# Antibody replacements against a putative SPP1 family phage head-tail adaptor

The target was a putative SPP1 family phage head-tail adaptor from Alphaproteobacteria.

Target sequence: MTAGKLDRRALFQSPVSGDDGYGNQVTGEWKDEFTRWAGALFLKGGEAVLASRLEGKQPVVVTVRADSDTARITPEWRCAIDGRNYNIREIPRRSDNRLYLEFLAESGVAI

Starting antibody Fv, with heavy (HC) and light (LC) chains each numbered sequentially: VH: QVQLVESGGGVVQPGRSLRLSCAASGFTVSEYAMHWVRQAPGKGLEWVAVIMRYGNTTYSVDSVKGRFTISRDNSKNTLFLQMNSLRAEDTAVYYCAKDDGERMWPGAMDVWGQGTTVTVSS VL: QSVLTQPPSVSAAPGQKVTISCSGSSSNIGTDLVSWYQQLPGTAPKLLIYDDIKRPSGIPDRFSGSKSGTSTTLGITGLQTGDEADYYCGTWDNRIAELVFGGGTKLTVL

Structure prediction before any mutation:
């Protein structure tokens, strides 16, 4: 696999676990973890991909360079690219040359 | 023959504006990320801004945000830097540069102009 | 103060080897590709090394780049008087979303 251009900025965010000052956990907030140069392949075609778009979602394959920060990305995280949030749908996979991580992500709103 | 030629520099008072131009030849400006880099007298290089080939997204150094705008006119194959609210610390030689990140991400500026001088003084 | 730290000057005799260091952090050198630039007196900078270790066409192999962790090094062998210049490392910083340069290193060939 050839890494495409990584010419978009992606902000990676993890779900926040905290409390409200009374010992209760607070969910639904996001912590900014880091930003990276990323490639984005916006998927179309294929029946499963088309079904996702009919539900108002945009599937995208995201590529980043493998490093100690990007190794921490999990399916609980999301990333923001070009002003849109994408939920990460899988554990990132190393590319064939092992320099990059790739993963499927999906927006809640189709473009 | 790949070439970049800057123009539009000059002497201006603080608070005024200047627009720098960078005419490109030998390549199509819209196909590459394009940068402005400045160098104050006797000082090192300071990156100012980039315009990405994709989506014309821009990034800039914090000290110029809200004051400087990088743009390009693809029909004229020309890069611009609009500099508003100029300050004495903006005094520098301003270079435009072409990124060679065709297969990589930005940060490898392989063609530079010869620079245009901006002096901001009372 | 530069985000990337370089020695302000280095010197060596003609024919010898010199190294120029550039120290950064995990937000820049540790995660992004490094470029090195040569600036001869009175001229615009020139790309010398990109992608940490690669040389553009026309740059002789006596110029080399290397990276370890959050530090990178430019090596120059067979020094010539024409190598007297300022040398800058540069890379993207992911924390501040800016391209950053080192403060520059003046190489004197004695």
């Amino acid at each position: 696999m050839t890494a495409g251009k990584l010419d978009r900025r992606a902000l990676f965010q993890s779900p926040v676990s905290g409390d409200d000052g009374y010992g209760n956990q607070v969910t639904g907030e996001w912590k900014d973890e880091f930003t990276r140069w990323a490639g984005a392949l916006f998927l179309k075609g294929g029946e499963a991909v088309l079904a996702s778009r009919l539900e108002g979602k945009q599937p995208v394959v995201v590529t980043v360079r493998a490093d100690s920060d990007t190794a921490r990305i999990t399916p609980e995280w999301r990333c923001a690219i070009d002003g849109r949030n994408y939920n990460i749908r899988e554990i990132p996979r190393r590319s064939d040359n092992r320099l990059y991580l790739e993963f499927l992500a999906e927006s809640g709103v189709a473009i | 023959q790949v070439q970049l030629v800057e123009s539009g520099g000059g002497v201006v008072q603080p608070g005024r504006s200047l627009r720098l131009s960078c005419a490109a030849s030998g390549f199509t400006v819209s196909e590459y990320a394009m940068h402005w880099v400045r160098q104050a007298p006797g000082k090192g290089l300071e990156w100012v801004a980039v315009i990405m080939r994709y989506g014309n997204t821009t990034y800039s150094v914090d000290s110029v945000k809200g004051r400087f705008t990088i743009s390009r006119d693809n029909s004229k194959n020309t890069l611009f830097l609009q500099m508003n609210s100029l300050r004495a610390e903006d005094t520098a030689v301003y270079y435009c540069a072409k990124d060679d990140g065709e297969r990589m991400w930005p940060g490898a500026m392989d063609v530079w102009g010869q620079g245009t001088t901006v002096t901001v003084s009372s | 103060q530069s985000v990337l730290t370089q020695p302000p000057s280095v010197s060596a005799a003609p024919g010898q080897k010199v190294t120029i260091s550039c120290s950064g952090s995990s937000s820049n050198i540790g995660t992004d590709l490094v470029s090195w630039y040569q600036q001869l007196p009175g001229t615009a900078p020139k790309l010398l090394i990109y992608d940490d270790i690669k040389r553009p066409s026309g740059i002789p192999d006596r110029f080399s780049g290397s990276k370890s962790g959050t530090s990178t090094t430019l090596g120059i062998t067979g020094l010539q008087t024409g190598d007297e210049a300022d040398y800058y490392c540069g890379t993207w910083d992911n924390r501040i979303a800016e391209l950053v340069f080192g403060g520059g290193t003046k190489l004197t060939v004695l």

Every structure and every change in binding described here was computed, and none was measured.

## HC M52Q and HC E102D

The first design combined HC M52Q with HC E102D, and it was predicted to bind far more weakly than the start. HC Met52 had rested against target Asp7 and Trp37, while HC Glu102 only grazed target Lys5. The variant could not be placed reliably. A polar amide may suit the tryptophan ring less well than methionine, but either replacement could be responsible.

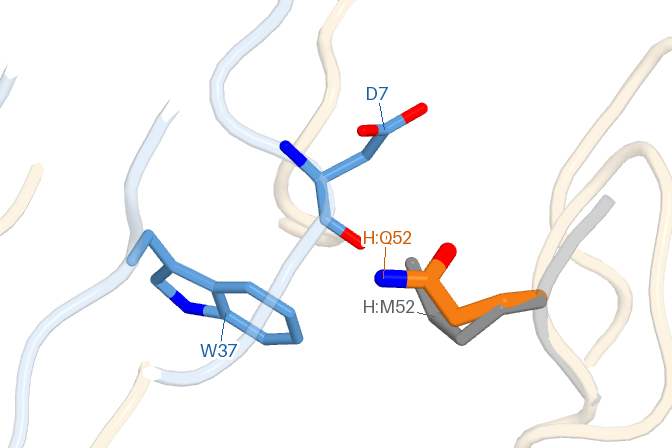
HC M52Q is overlaid on the earlier pose near target Asp7 and Trp37, with the old side chain gray, the new one orange and target residues blue. The close-ups each come from a single predicted structure, whose polar contacts are dashed; the text counts only contacts that most of the models share.

## HC R103D and LC W92Y

Pairing HC R103D with LC W92Y was expected to reduce affinity relative to the start. HC Arg103 had brushed target Lys5, and LC Trp92 had lain against target Arg9 and Trp37. No dependable pose emerged. Perhaps the smaller tyrosine ring covered that patch less fully, although its effect was not isolated.

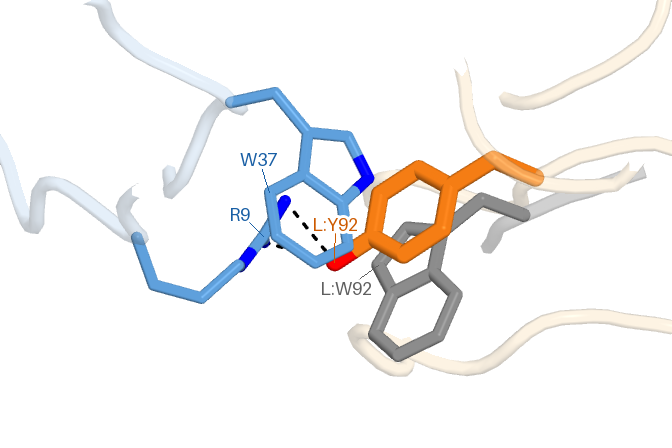
LC W92Y is shown with target Arg9 and Trp37.

## LC D32W and LC D52L

With LC D32W and LC D52L, predicted binding was much weaker than for the start. LC Asp32 had made only marginal contact with target Trp37, as had LC Asp52 with target Arg65. The new contacts were uncertain, but large hydrophobic groups may have crowded the site or cost it useful negative charge.

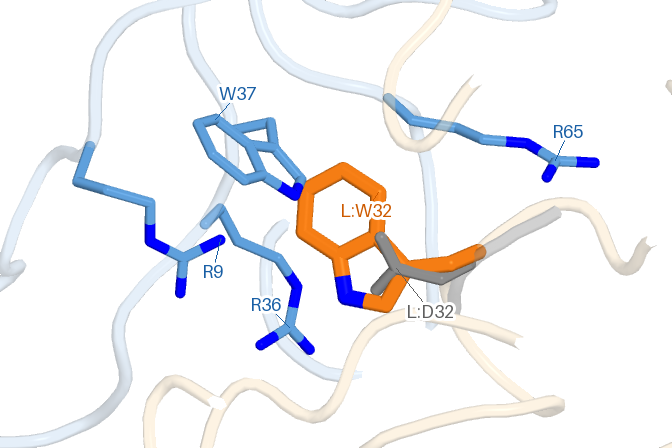
LC D32W is overlaid on the earlier pose with target Arg9, Arg36, Trp37 and Arg65.

## HC R53D and LC T31K

Next came HC R53D with LC T31K, which greatly underperformed the start in silico. HC Arg53 had formed a salt bridge with target Asp7, and LC Thr31 had sat against target Arg36. Each replacement would put like charges together, so repulsion is a reasonable inference, though there was no trustworthy structure to confirm it.

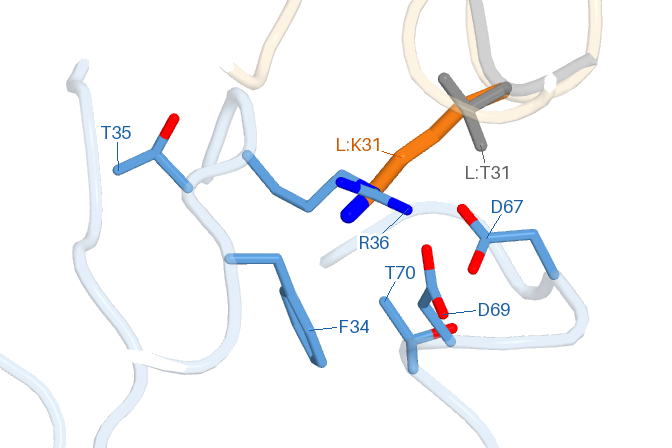
LC T31K is overlaid on the earlier pose near target Thr35, Arg36, Asp67 and Asp69.

## HC R103Q

The single replacement HC R103Q was expected to enhance affinity greatly, and it replaced the start as the best design so far. Where HC Arg103 had scarcely reached target Lys5, HC Gln103 hydrogen-bonded to it through the backbone. Removing a positive charge plausibly let the loop settle beside the lysine. Aspartate had removed that charge too, but its effect was entangled with LC W92Y.

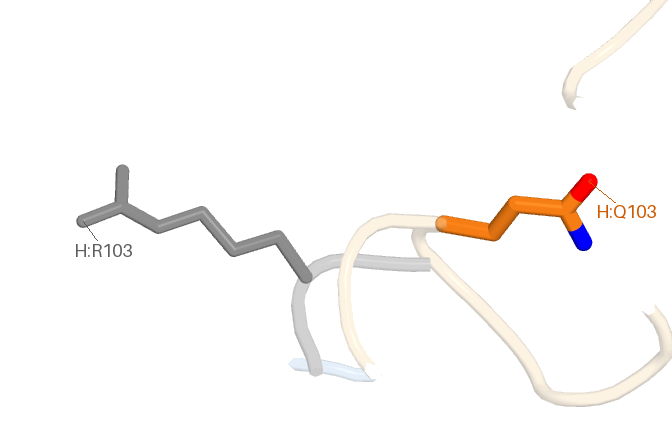
HC R103Q is shown with the old binder overlaid on the new pose.

## HC G101E and LC A97D

Adding HC G101E and LC A97D strengthened predicted binding further, and both were carried forward. LC Ala97 had hardly touched target Arg9 and Thr35, whereas the aspartate formed a salt bridge with Arg9. HC Glu101 lost the glycine's backbone hydrogen bond to target Lys5, but HC Asp100 gained one.

Elsewhere, LC Asp32 gained a hydrogen bond to target Trp37, while HC Tyr59 lost contact with that ring. The new charge pair is an appealing explanation, but neither replacement was tested alone.

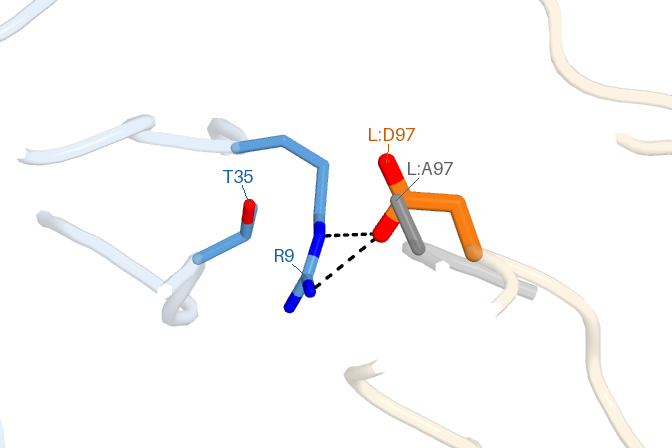
LC A97D is shown with target Arg9 and Thr35.

## HC M52P

Against the best design so far, HC M52P was predicted to be deleterious. Proline still touched target Trp37, as methionine had. However, the salt bridge from HC Arg53 to target Asp7 disappeared, along with the hydrogen bond from LC Asp32 to target Trp37. Proline restricts the backbone, and it may have pulled the neighboring arginine out of position.

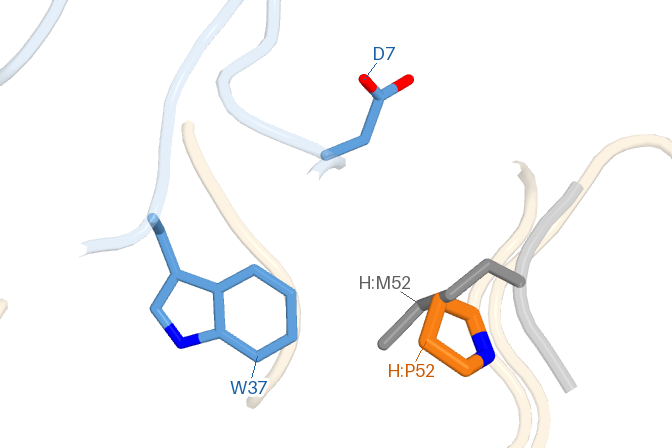
HC M52P is shown with target Asp7 and Trp37.

## HC Y54L and LC D97Y

A design carrying HC Y54L and LC D97Y was predicted to bind much more weakly than the best design so far. HC Tyr54 had leaned on target Asp7 and Arg8, and LC Asp97 had paired with target Arg9. The variant's placement was unresolved, but giving up both a broad ring and a complementary charge probably mattered.

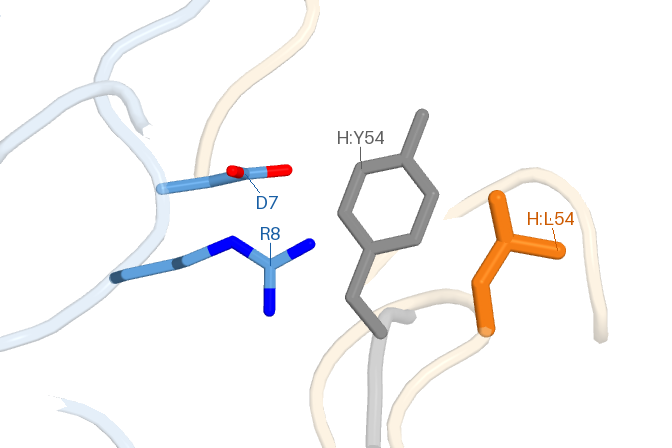
HC Y54L is overlaid on the earlier pose with target Asp7 and Arg8.

## LC N94W and LC D97Y

When LC D97Y was combined with LC N94W, the expected reduction in affinity was again large. LC Asn94 and LC Asp97 had held target Arg9 by a hydrogen bond and a salt bridge, respectively. No reliable arrangement was found, possibly because two bulky rings could not replace those compact polar partners.

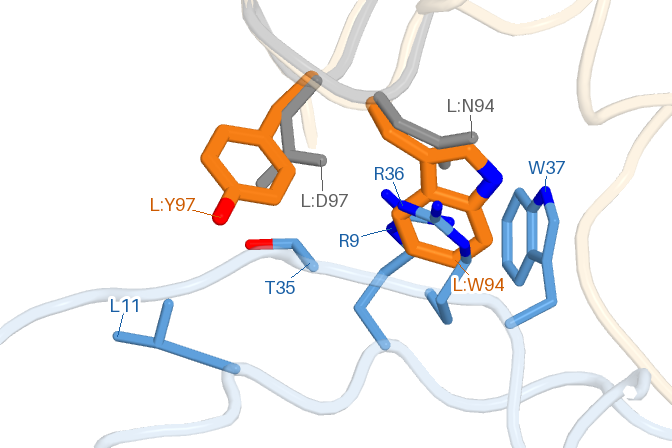
LC N94W and LC D97Y are overlaid on the earlier pose near target Arg9, Leu11, Thr35 and Trp37.

## LC D32T and LC N94G

LC D32T with LC N94G underperformed the best design so far by a wide margin in silico. LC Asp32 had hydrogen-bonded to target Trp37, and LC Asn94 to target Arg9. Glycine has no side chain to accept a bond, and threonine may fall short of the tryptophan. The modelled complex was too uncertain to check either idea.

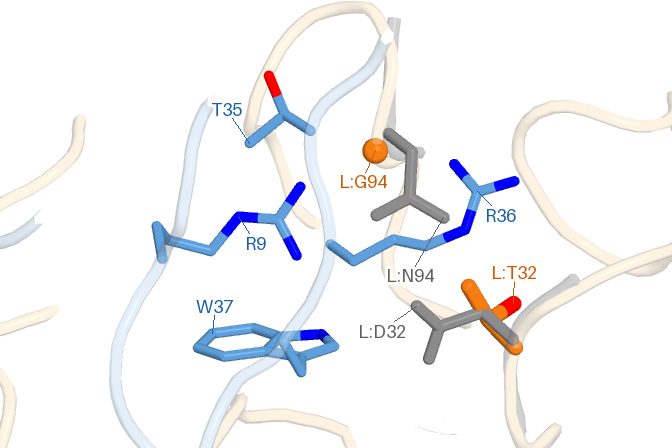
LC N94G and LC D32T are overlaid on the earlier pose with target Arg9, Thr35, Arg36 and Trp37.

## HC R53H and LC W92E

Together, HC R53H and LC W92E were predicted to be strongly deleterious. The former contacts were HC Arg53's salt bridge to target Asp7 and LC Trp92's packing against target Arg9 and Trp37. New ones could not be assigned. Histidine is shorter and mostly neutral, and glutamate has no aromatic face, so both interactions may have suffered.

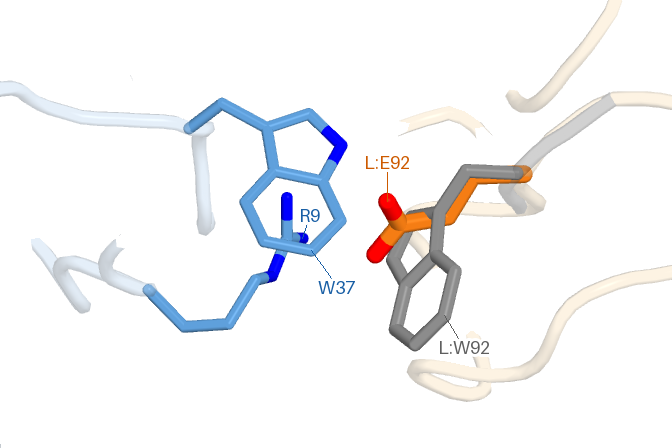
LC W92E is overlaid on the earlier pose with target Arg9 and Trp37.

## HC Y54G

HC Y54G alone gave weaker predicted binding than the best design so far. Tyrosine had covered target Asp7 and Arg8, while glycine made no lasting contact. The antibody shifted, and HC Arg53 lost its salt bridge to target Asp7. This suggests that the ring helped set the antibody's position.

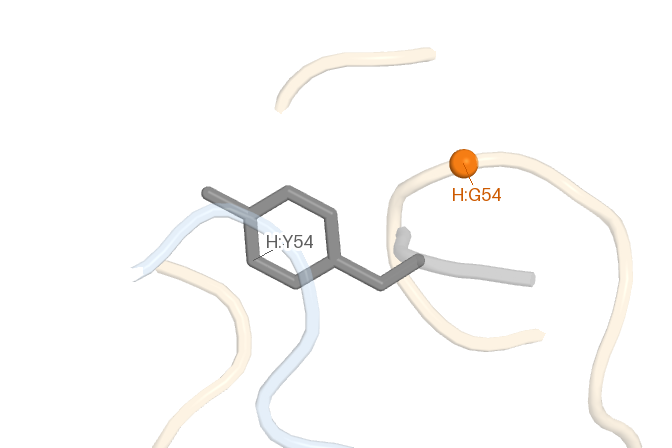
HC Y54G is shown with the old binder overlaid on the new pose.

## LC T31Y

LC T31Y was predicted to be roughly neutral and was not kept. Threonine had touched target Arg36, whereas tyrosine lay against target Arg36, Arg65 and Asp67 and added hydrogen bonds. Meanwhile, HC Asp100 and HC Gln103 lost backbone bonds to target Lys5, though HC Glu101 gained one, and HC Trp105 left target Arg65. The gains and losses may have cancelled.

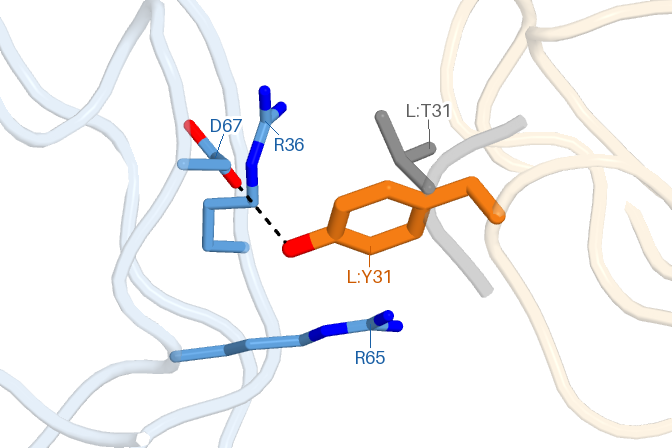
LC T31Y is shown with target Arg36, Arg65 and Asp67.

## HC Q103S and HC P106L

With HC Q103S and HC P106L, the antibody was predicted to bind more tightly, and it became the best design so far. Serine kept the backbone hydrogen bond to target Lys5, and leucine kept proline's contacts with target Asp7 and Trp37. HC Tyr59 returned to target Trp37 and LC Thr31 reached target Arg65 and Asp67, while HC Trp105 lost target Leu6 and Arg65. Leucine may fill the space better, but the contacts do not settle which replacement helped.

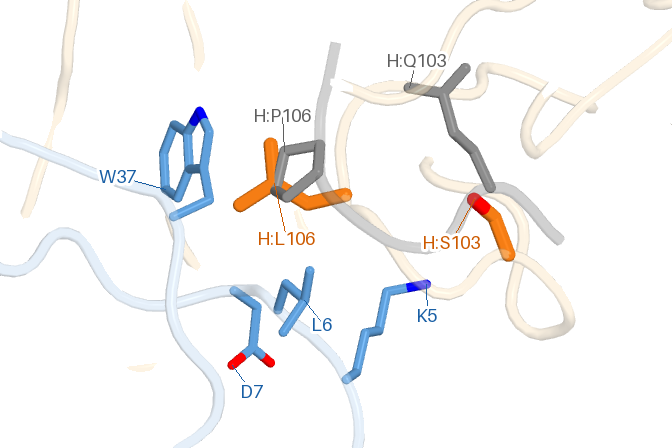
HC P106L and HC Q103S are shown with target Lys5, Leu6, Asp7 and Trp37.

## HC W105Q

On that background, HC W105Q left expected affinity about unchanged and was not adopted. Like tryptophan, glutamine contacted target Trp37. It also touched target Leu6 and made a backbone hydrogen bond to target Lys5, which perhaps compensated for the missing ring.

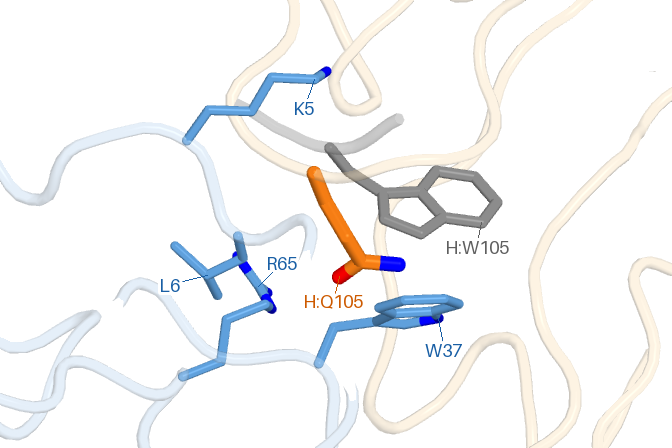
HC W105Q is shown with target Lys5, Leu6, Trp37 and Arg65.

## HC M104N

HC M104N underperformed the best design so far in silico. The backbone-to-backbone hydrogen bond with target Leu6 survived, but methionine's packing against target Tyr100 became a hydrogen bond, and LC Thr31 lost its backbone bond to target Arg65. An amide must shed water to bind, so nonpolar contact may be worth more beside this ring.

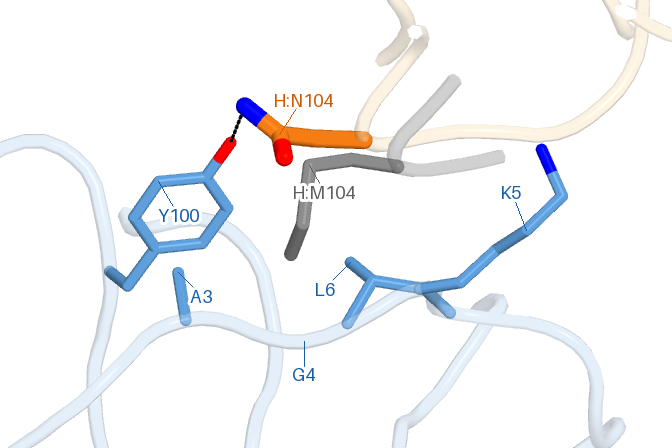
HC M104N is shown with target Gly4, Lys5, Leu6 and Tyr100.

## HC G101E, R103S and P106L with LC A97D

The best design overall differed from the start by HC G101E, HC R103S, HC P106L and LC A97D. It was predicted to bind far more tightly than the start, with a confidently modelled interface.

Final sequence: VH: QVQLVESGGGVVQPGRSLRLSCAASGFTVSEYAMHWVRQAPGKGLEWVAVIMRYGNTTYSVDSVKGRFTISRDNSKNTLFLQMNSLRAEDTAVYYCAKDDEESMWLGAMDVWGQGTTVTVSS VL: QSVLTQPPSVSAAPGQKVTISCSGSSSNIGTDLVSWYQQLPGTAPKLLIYDDIKRPSGIPDRFSGSKSGTSTTLGITGLQTGDEADYYCGTWDNRIDELVFGGGTKLTVL

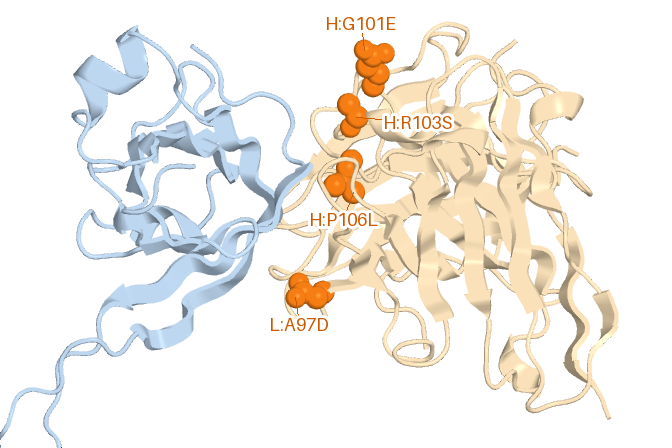
The whole complex is shown with the target pale blue, the binder pale orange and side chains that differ from the start as orange spheres.

So what does this target want from a binder? Around target Trp37, the predictions favored nonpolar and aromatic side chains: HC Met52, HC Tyr59, HC Leu106 and LC Trp92, with HC position 105 accepting tryptophan or glutamine. They also favored the ring of HC Tyr54 over target Asp7 and Arg8, and nonpolar HC Met104 beside target Tyr100.

Around that core, the preferred design matched charges. HC Arg53 paired with target Asp7, HC Asp99 with target Lys5, and LC Asp52 with target Arg65, while LC Asp97 and polar LC Asn94 shared target Arg9. A neutral polar residue at HC position 103 suited a loop that held target Lys5 and Leu6 through its backbone.

The predictions argued against arginine at HC 103, proline at HC 52, glycine at HC 54 and asparagine at HC 104. More tentatively, because the evidence came from paired replacements, they disfavored like charges beside target Asp7 and Arg36, and bulky rings in place of the polar partners of target Arg9.